The target is a helix-turn-helix protein from an unclassified Rathayibacter: MPLEEIDPVNRAMADELVARYKGKRLNQAQLVEATGINATTMQRIMAGKSAVYVAQLFSLARALETSPEAIVEGAVRRLGDEA

The starting antibody Fv, with VH and VL each numbered sequentially, is: VH: QVQLQESGPGLVAPSQSLSITCTVSGFSLSISFVNWVRQPPGKGLEWLGMILFDGSASYNSALKSRLSISKDNSKSQVFLKMNSLHTDDTARYYCARFPLGDEAYWGQGTTVTVSS VL: DIVLTQSPASLSASVGETVTITCRASGNVRNELAWYQQKQGKSPQLLVYYASRLADGVPSRFSGSGSGTQYSLKINSLQPDDFGSYYCQHRYGTTTFGGGTKLEIK

All structures and binding effects described here are computational predictions, with no experimental measurements behind them.

What does VH S58Y do in CDR-H2?

The design scores below the starting antibody, which remains the baseline. The serine hydrogen-bonds to R25 in a target loop and rests against it. With tyrosine the complex cannot be modelled reliably, so a lack of room for the ring is only a possible explanation.

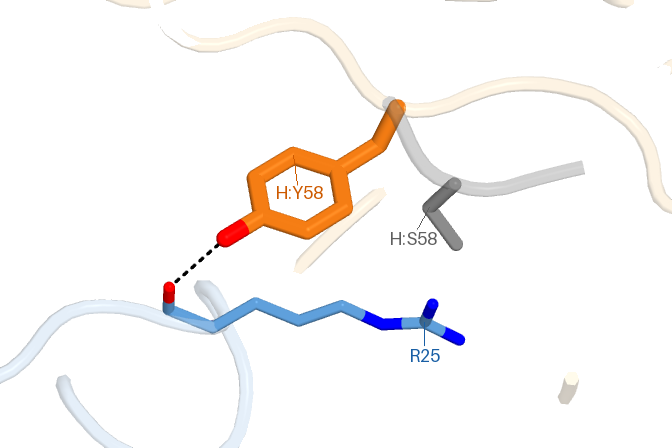
VH S58Y beside target R25, with the old side chain in gray, the new one in orange and the target in blue. Only one of the repeated predictions is pictured each time, with dashes for its possible hydrogen bonds; only those that persist from model to model count as bonds in the text.

How does VH D54H, in the same loop, compare?

It scores about level with the baseline and is not kept. Histidine preserves the aspartate's hydrogen bond to target Q30 and also leans on that residue, suggesting that negative charge is dispensable here. Nearby, VH L52 replaces VH F33 against target L26, and VH S58 stops packing against target R25.

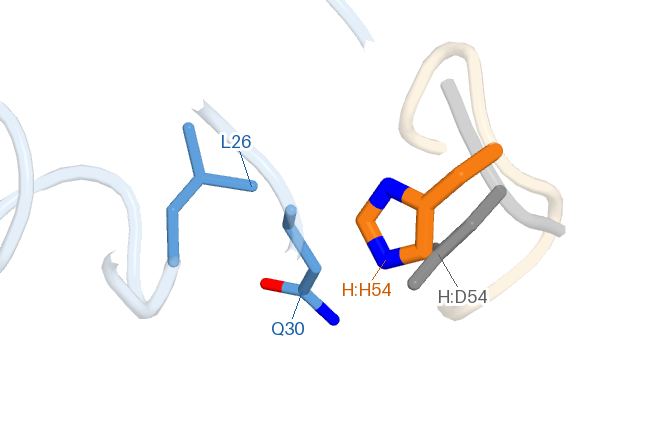
VH D54H with target L26 and Q30, the old binder overlaid on the new pose.

What happens with VH P99Q in CDR-H3?

This mutation is expected to reduce affinity. The proline only grazes target E65 and T66, yet the glutamine design has no dependable binding pose. Proline's rigid backbone may matter more than its contacts, by shaping the loop.

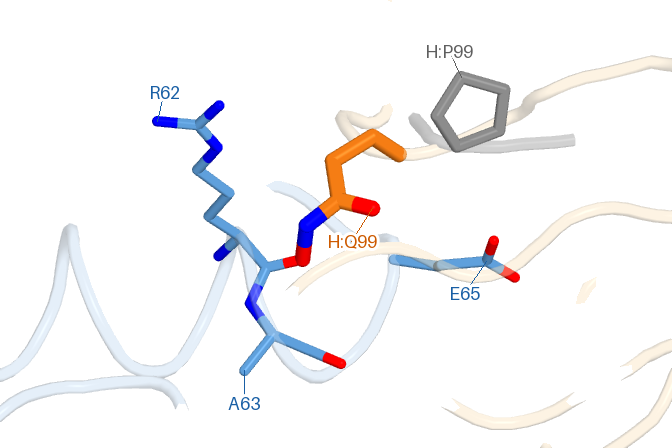
VH P99Q near target R62, A63 and E65.

And VL Y92Q in CDR-L3?

It scores below the baseline. The tyrosine lies against R20 on a target helix, and an aromatic ring offers arginine a broad, flat surface. Glutamine offers less of one, although its own contacts are too uncertain to confirm that explanation.

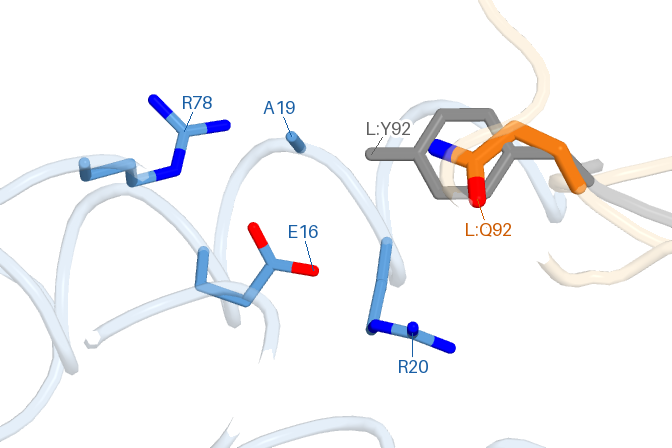
VL Y92Q among target E16, A19, R20 and R78.

What is the effect of VL E32A in CDR-L1?

Alanine is expected to reduce affinity. The glutamate forms a salt bridge with target R20 and a hydrogen bond with target T66, linking a helix and a loop. A methyl group can do neither, which may be why the model finds no convincing arrangement.

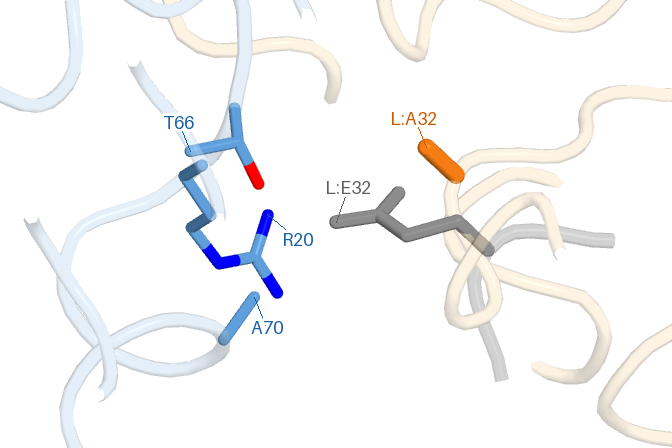
VL E32A with target R20, T66 and A70.

How does VL Y50Q fare in CDR-L2?

Predicted affinity is essentially unchanged, and the baseline keeps its tyrosine. That residue covers target A70 and E73 and hydrogen-bonds to E73. Glutamine instead hydrogen-bonds to target S67, perhaps making up for the contacts it gives away.

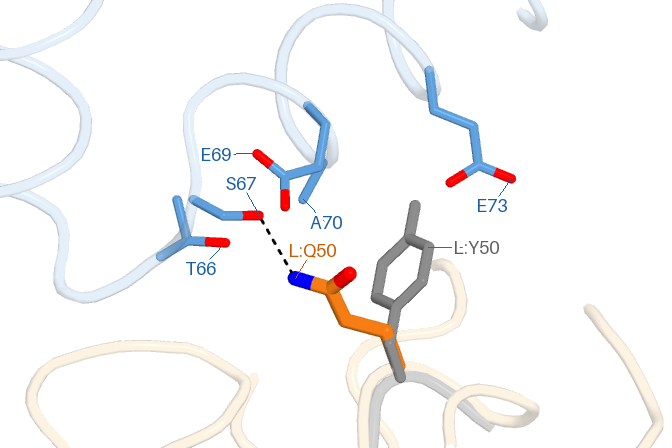
VL Y50Q facing target S67, A70 and E73.

What comes of VL R30M in CDR-L1?

It is expected to enhance affinity, and this design becomes the baseline. The arginine sits close to target R78, another positive charge, whereas neutral methionine settles against target G74, where the helix has no side chain. Relief of repulsion and new packing may both contribute. Elsewhere, VH L52 meets target L26, and framework residue VL D1 gains a salt bridge with target R25.

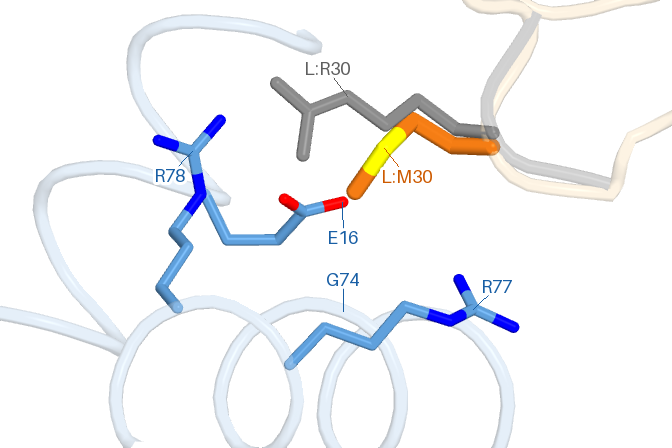
VL R30M near target G74, R77 and R78.

How does VH P99Q behave alongside VL M30?

The design scores below the new baseline. Proline lightly brushes target E65, and glutamine makes no lasting contact with the target. The loop plausibly gives up rigidity and gets nothing in return.

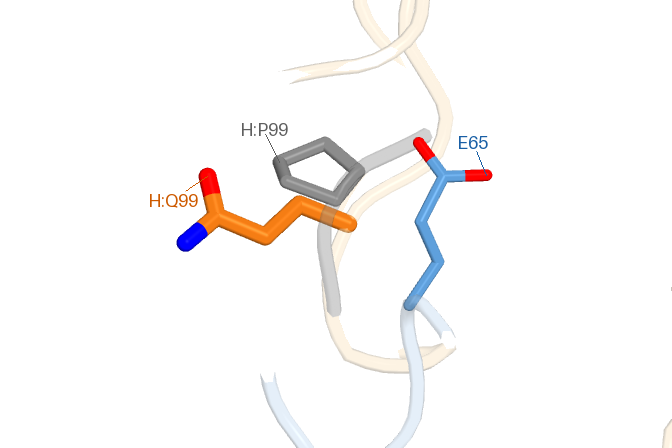
VH P99Q beside target E65.

What about VL G93Y in CDR-L3?

It scores far below the baseline. The glycine backbone hydrogen-bonds to target K24, while the tyrosine design cannot be placed on the target with any certainty. A side chain here may crowd the interface or disfavor a bend that glycine allows.

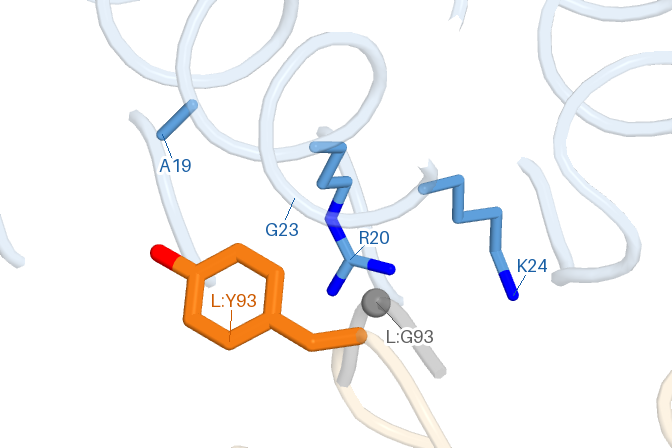
VL G93Y with target A19, R20, G23 and K24.

Where does VH L100K, in CDR-H3, leave the design?

Far above the baseline in score, so the lysine is carried forward. Leucine only skims target E65 and T66, but lysine packs against T66. Its positive charge may also suit the neighboring acidic E65, though no salt bridge is modelled.

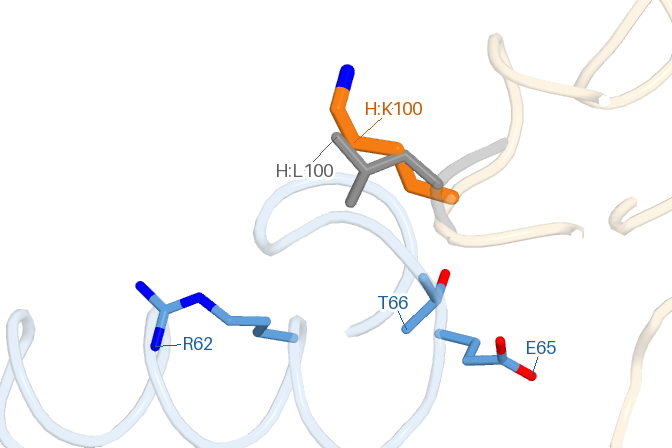
VH L100K near target R62, E65 and T66.

What does VL Y50H change?

It is expected to reduce affinity. Histidine retains the contact with target A70 and the hydrogen bond to target E73, but no longer packs against E73, and VH S58 loses its hydrogen bond to target R25. Since glutamine is tolerated here in the starting antibody, lost ring surface alone is an incomplete explanation.

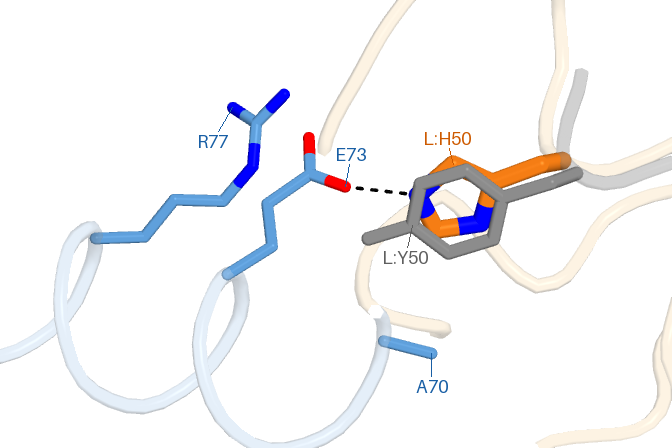
VL Y50H facing target A70, E73 and R77.

What follows from the charge reversal VL R91D in CDR-L3?

The design scores far below the baseline. Arginine has no consistent target contact, while aspartate gains a salt bridge with target K24. However, VH K100 loses its packing against target T66. The arginine may help organize the antibody's loops, a role that a new salt bridge would not replace.

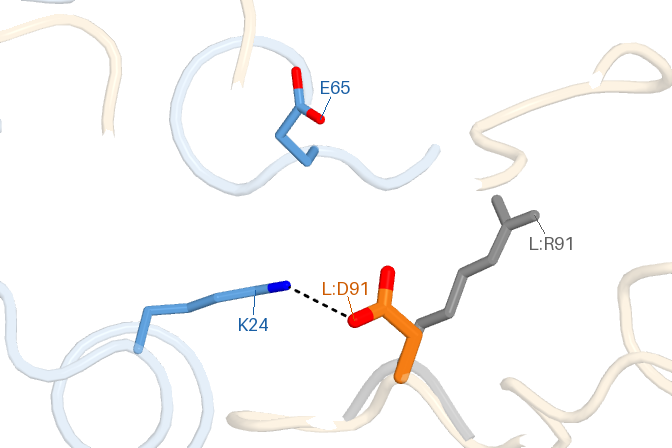
VL R91D with target K24 and E65.

How does VH K100H compare?

Histidine is expected to reduce affinity, so lysine stays. The packing against target T66 gives way to glancing contact with target E65 and T66, much as with leucine. Lysine's flexible reach, its charge or both seem to suit this loop.

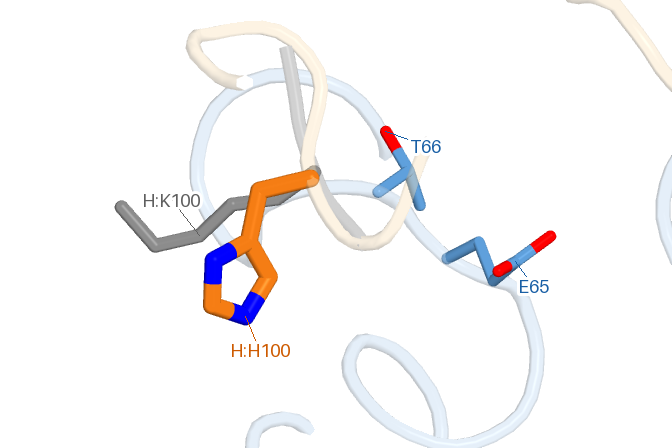
VH K100H beside target E65 and T66.

What happens with VH F98L in CDR-H3?

It scores far below the baseline. The phenylalanine hardly reaches target E65, so direct contacts do not explain the drop, and the leucine design yields no trustworthy pose. The ring may support CDR-H3 from within the antibody.

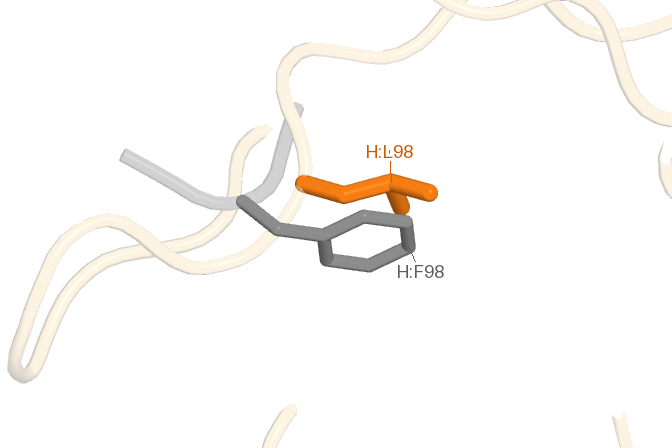
VH F98L, with no target residue close enough to be drawn.

And VH D54S in CDR-H2?

This mutation is expected to reduce affinity sharply. In this baseline, aspartate both hydrogen-bonds to target Q30 and packs against it, and serine keeps only the bond. VH L52 also shifts from target L26 to R25. Given the earlier tolerance of histidine, serine may simply be too short.

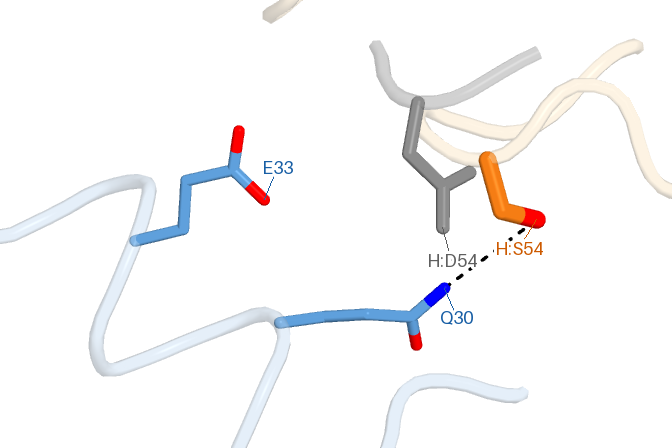
VH D54S near target Q30 and E33.

What does VH L52Y do in the same loop?

The design scores above the baseline and takes its place. Leucine contacts target L26, while tyrosine spans target R25 and L26 and hydrogen-bonds to the backbone of target K24. A ring with a polar tip appears well matched to this stretch. New packing also forms between VH F33 and target A63, VH F53 and target E33, and VL T94 and target K24.

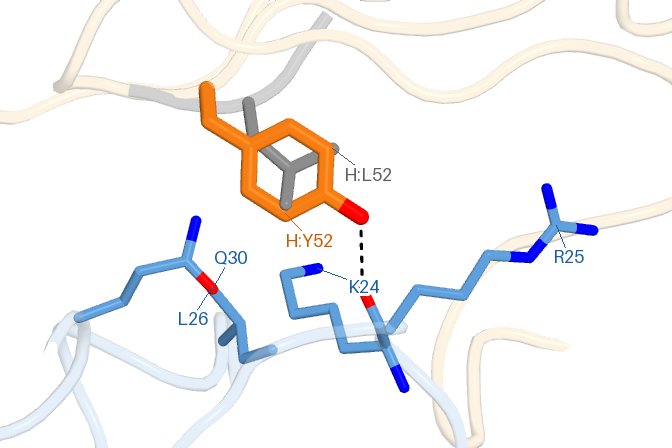
VH L52Y with target K24, R25, L26 and Q30.

How does VL G93D fare?

It is expected to reduce affinity greatly. Glycine lightly touches target R20, G23 and K24, while aspartate only brushes K24 and forms no salt bridge. VH F33 and VH F53 lose their new contacts, and VH D54 loses its hydrogen bond to target Q30. As with tyrosine, a side chain here may disturb how the antibody sits.

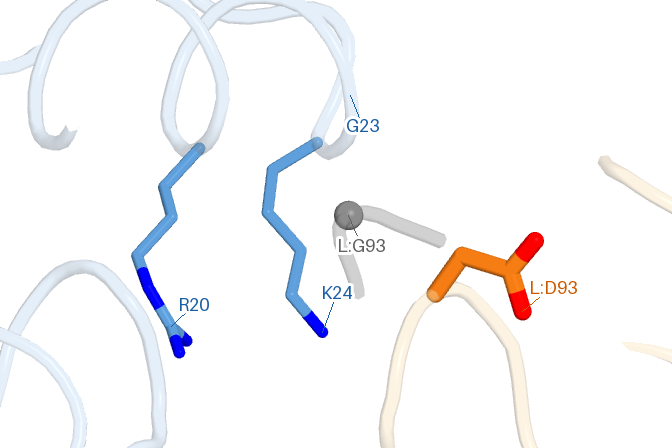
VL G93D near target R20, G23 and K24.

What is the effect of VH P99H?

It scores below the baseline. Histidine packs against target E65, which proline only grazes, and the VL G93 backbone hydrogen-bonds to target K24, but VH F33 loses contact with target A63. Together with the glutamine designs, this suggests a structural role for proline.

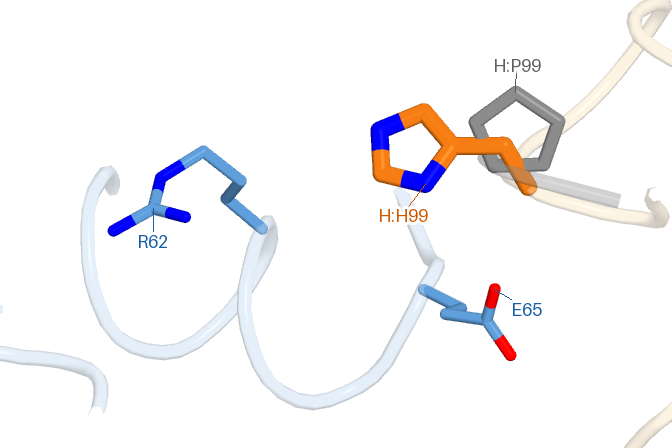
VH P99H beside target R62 and E65.

The best design overall carries VL R30M + VH L100K + VH L52Y, scores far above the starting antibody and has a confidently predicted interface: VH: QVQLQESGPGLVAPSQSLSITCTVSGFSLSISFVNWVRQPPGKGLEWLGMIYFDGSASYNSALKSRLSISKDNSKSQVFLKMNSLHTDDTARYYCARFPKGDEAYWGQGTTVTVSS VL: DIVLTQSPASLSASVGETVTITCRASGNVMNELAWYQQKQGKSPQLLVYYASRLADGVPSRFSGSGSGTQYSLKINSLQPDDFGSYYCQHRYGTTTFGGGTKLEIK

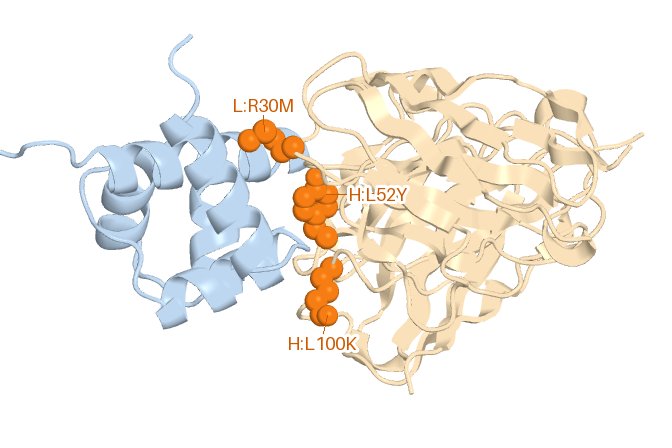
The whole final complex, with the target in pale blue, the binder in pale orange and the mutated side chains as orange spheres.

What, then, does this target want from a binder?

The predictions favor aromatic side chains across much of the site. VH F33 covers target K24, L26, A63 and E65, and VH F53 lies along target Q30, E33 and A34. Tyrosines combine packing with hydrogen bonding: VH Y52 at target K24 to L26, VL Y92 at target E16 and R20, and VL Y50 at target A70 and E73, where glutamine is tolerated but histidine is disfavored.

They also favor charges suited to their surroundings: acidic VL E32 opposite target R20, long, basic VH K100 against target T66, and neutral VL M30 in place of an arginine near target R78. VH position 54 seems to need a hydrogen-bonding side chain larger than serine for target Q30.

The changes to avoid, by these predictions, include tyrosine at VH S58, added bulk at VL G93, and the replacements tried at VH F98, VH P99 and VL R91. These last three residues make little direct contact, but they may hold the loops in the shape on which the rest of the interface depends.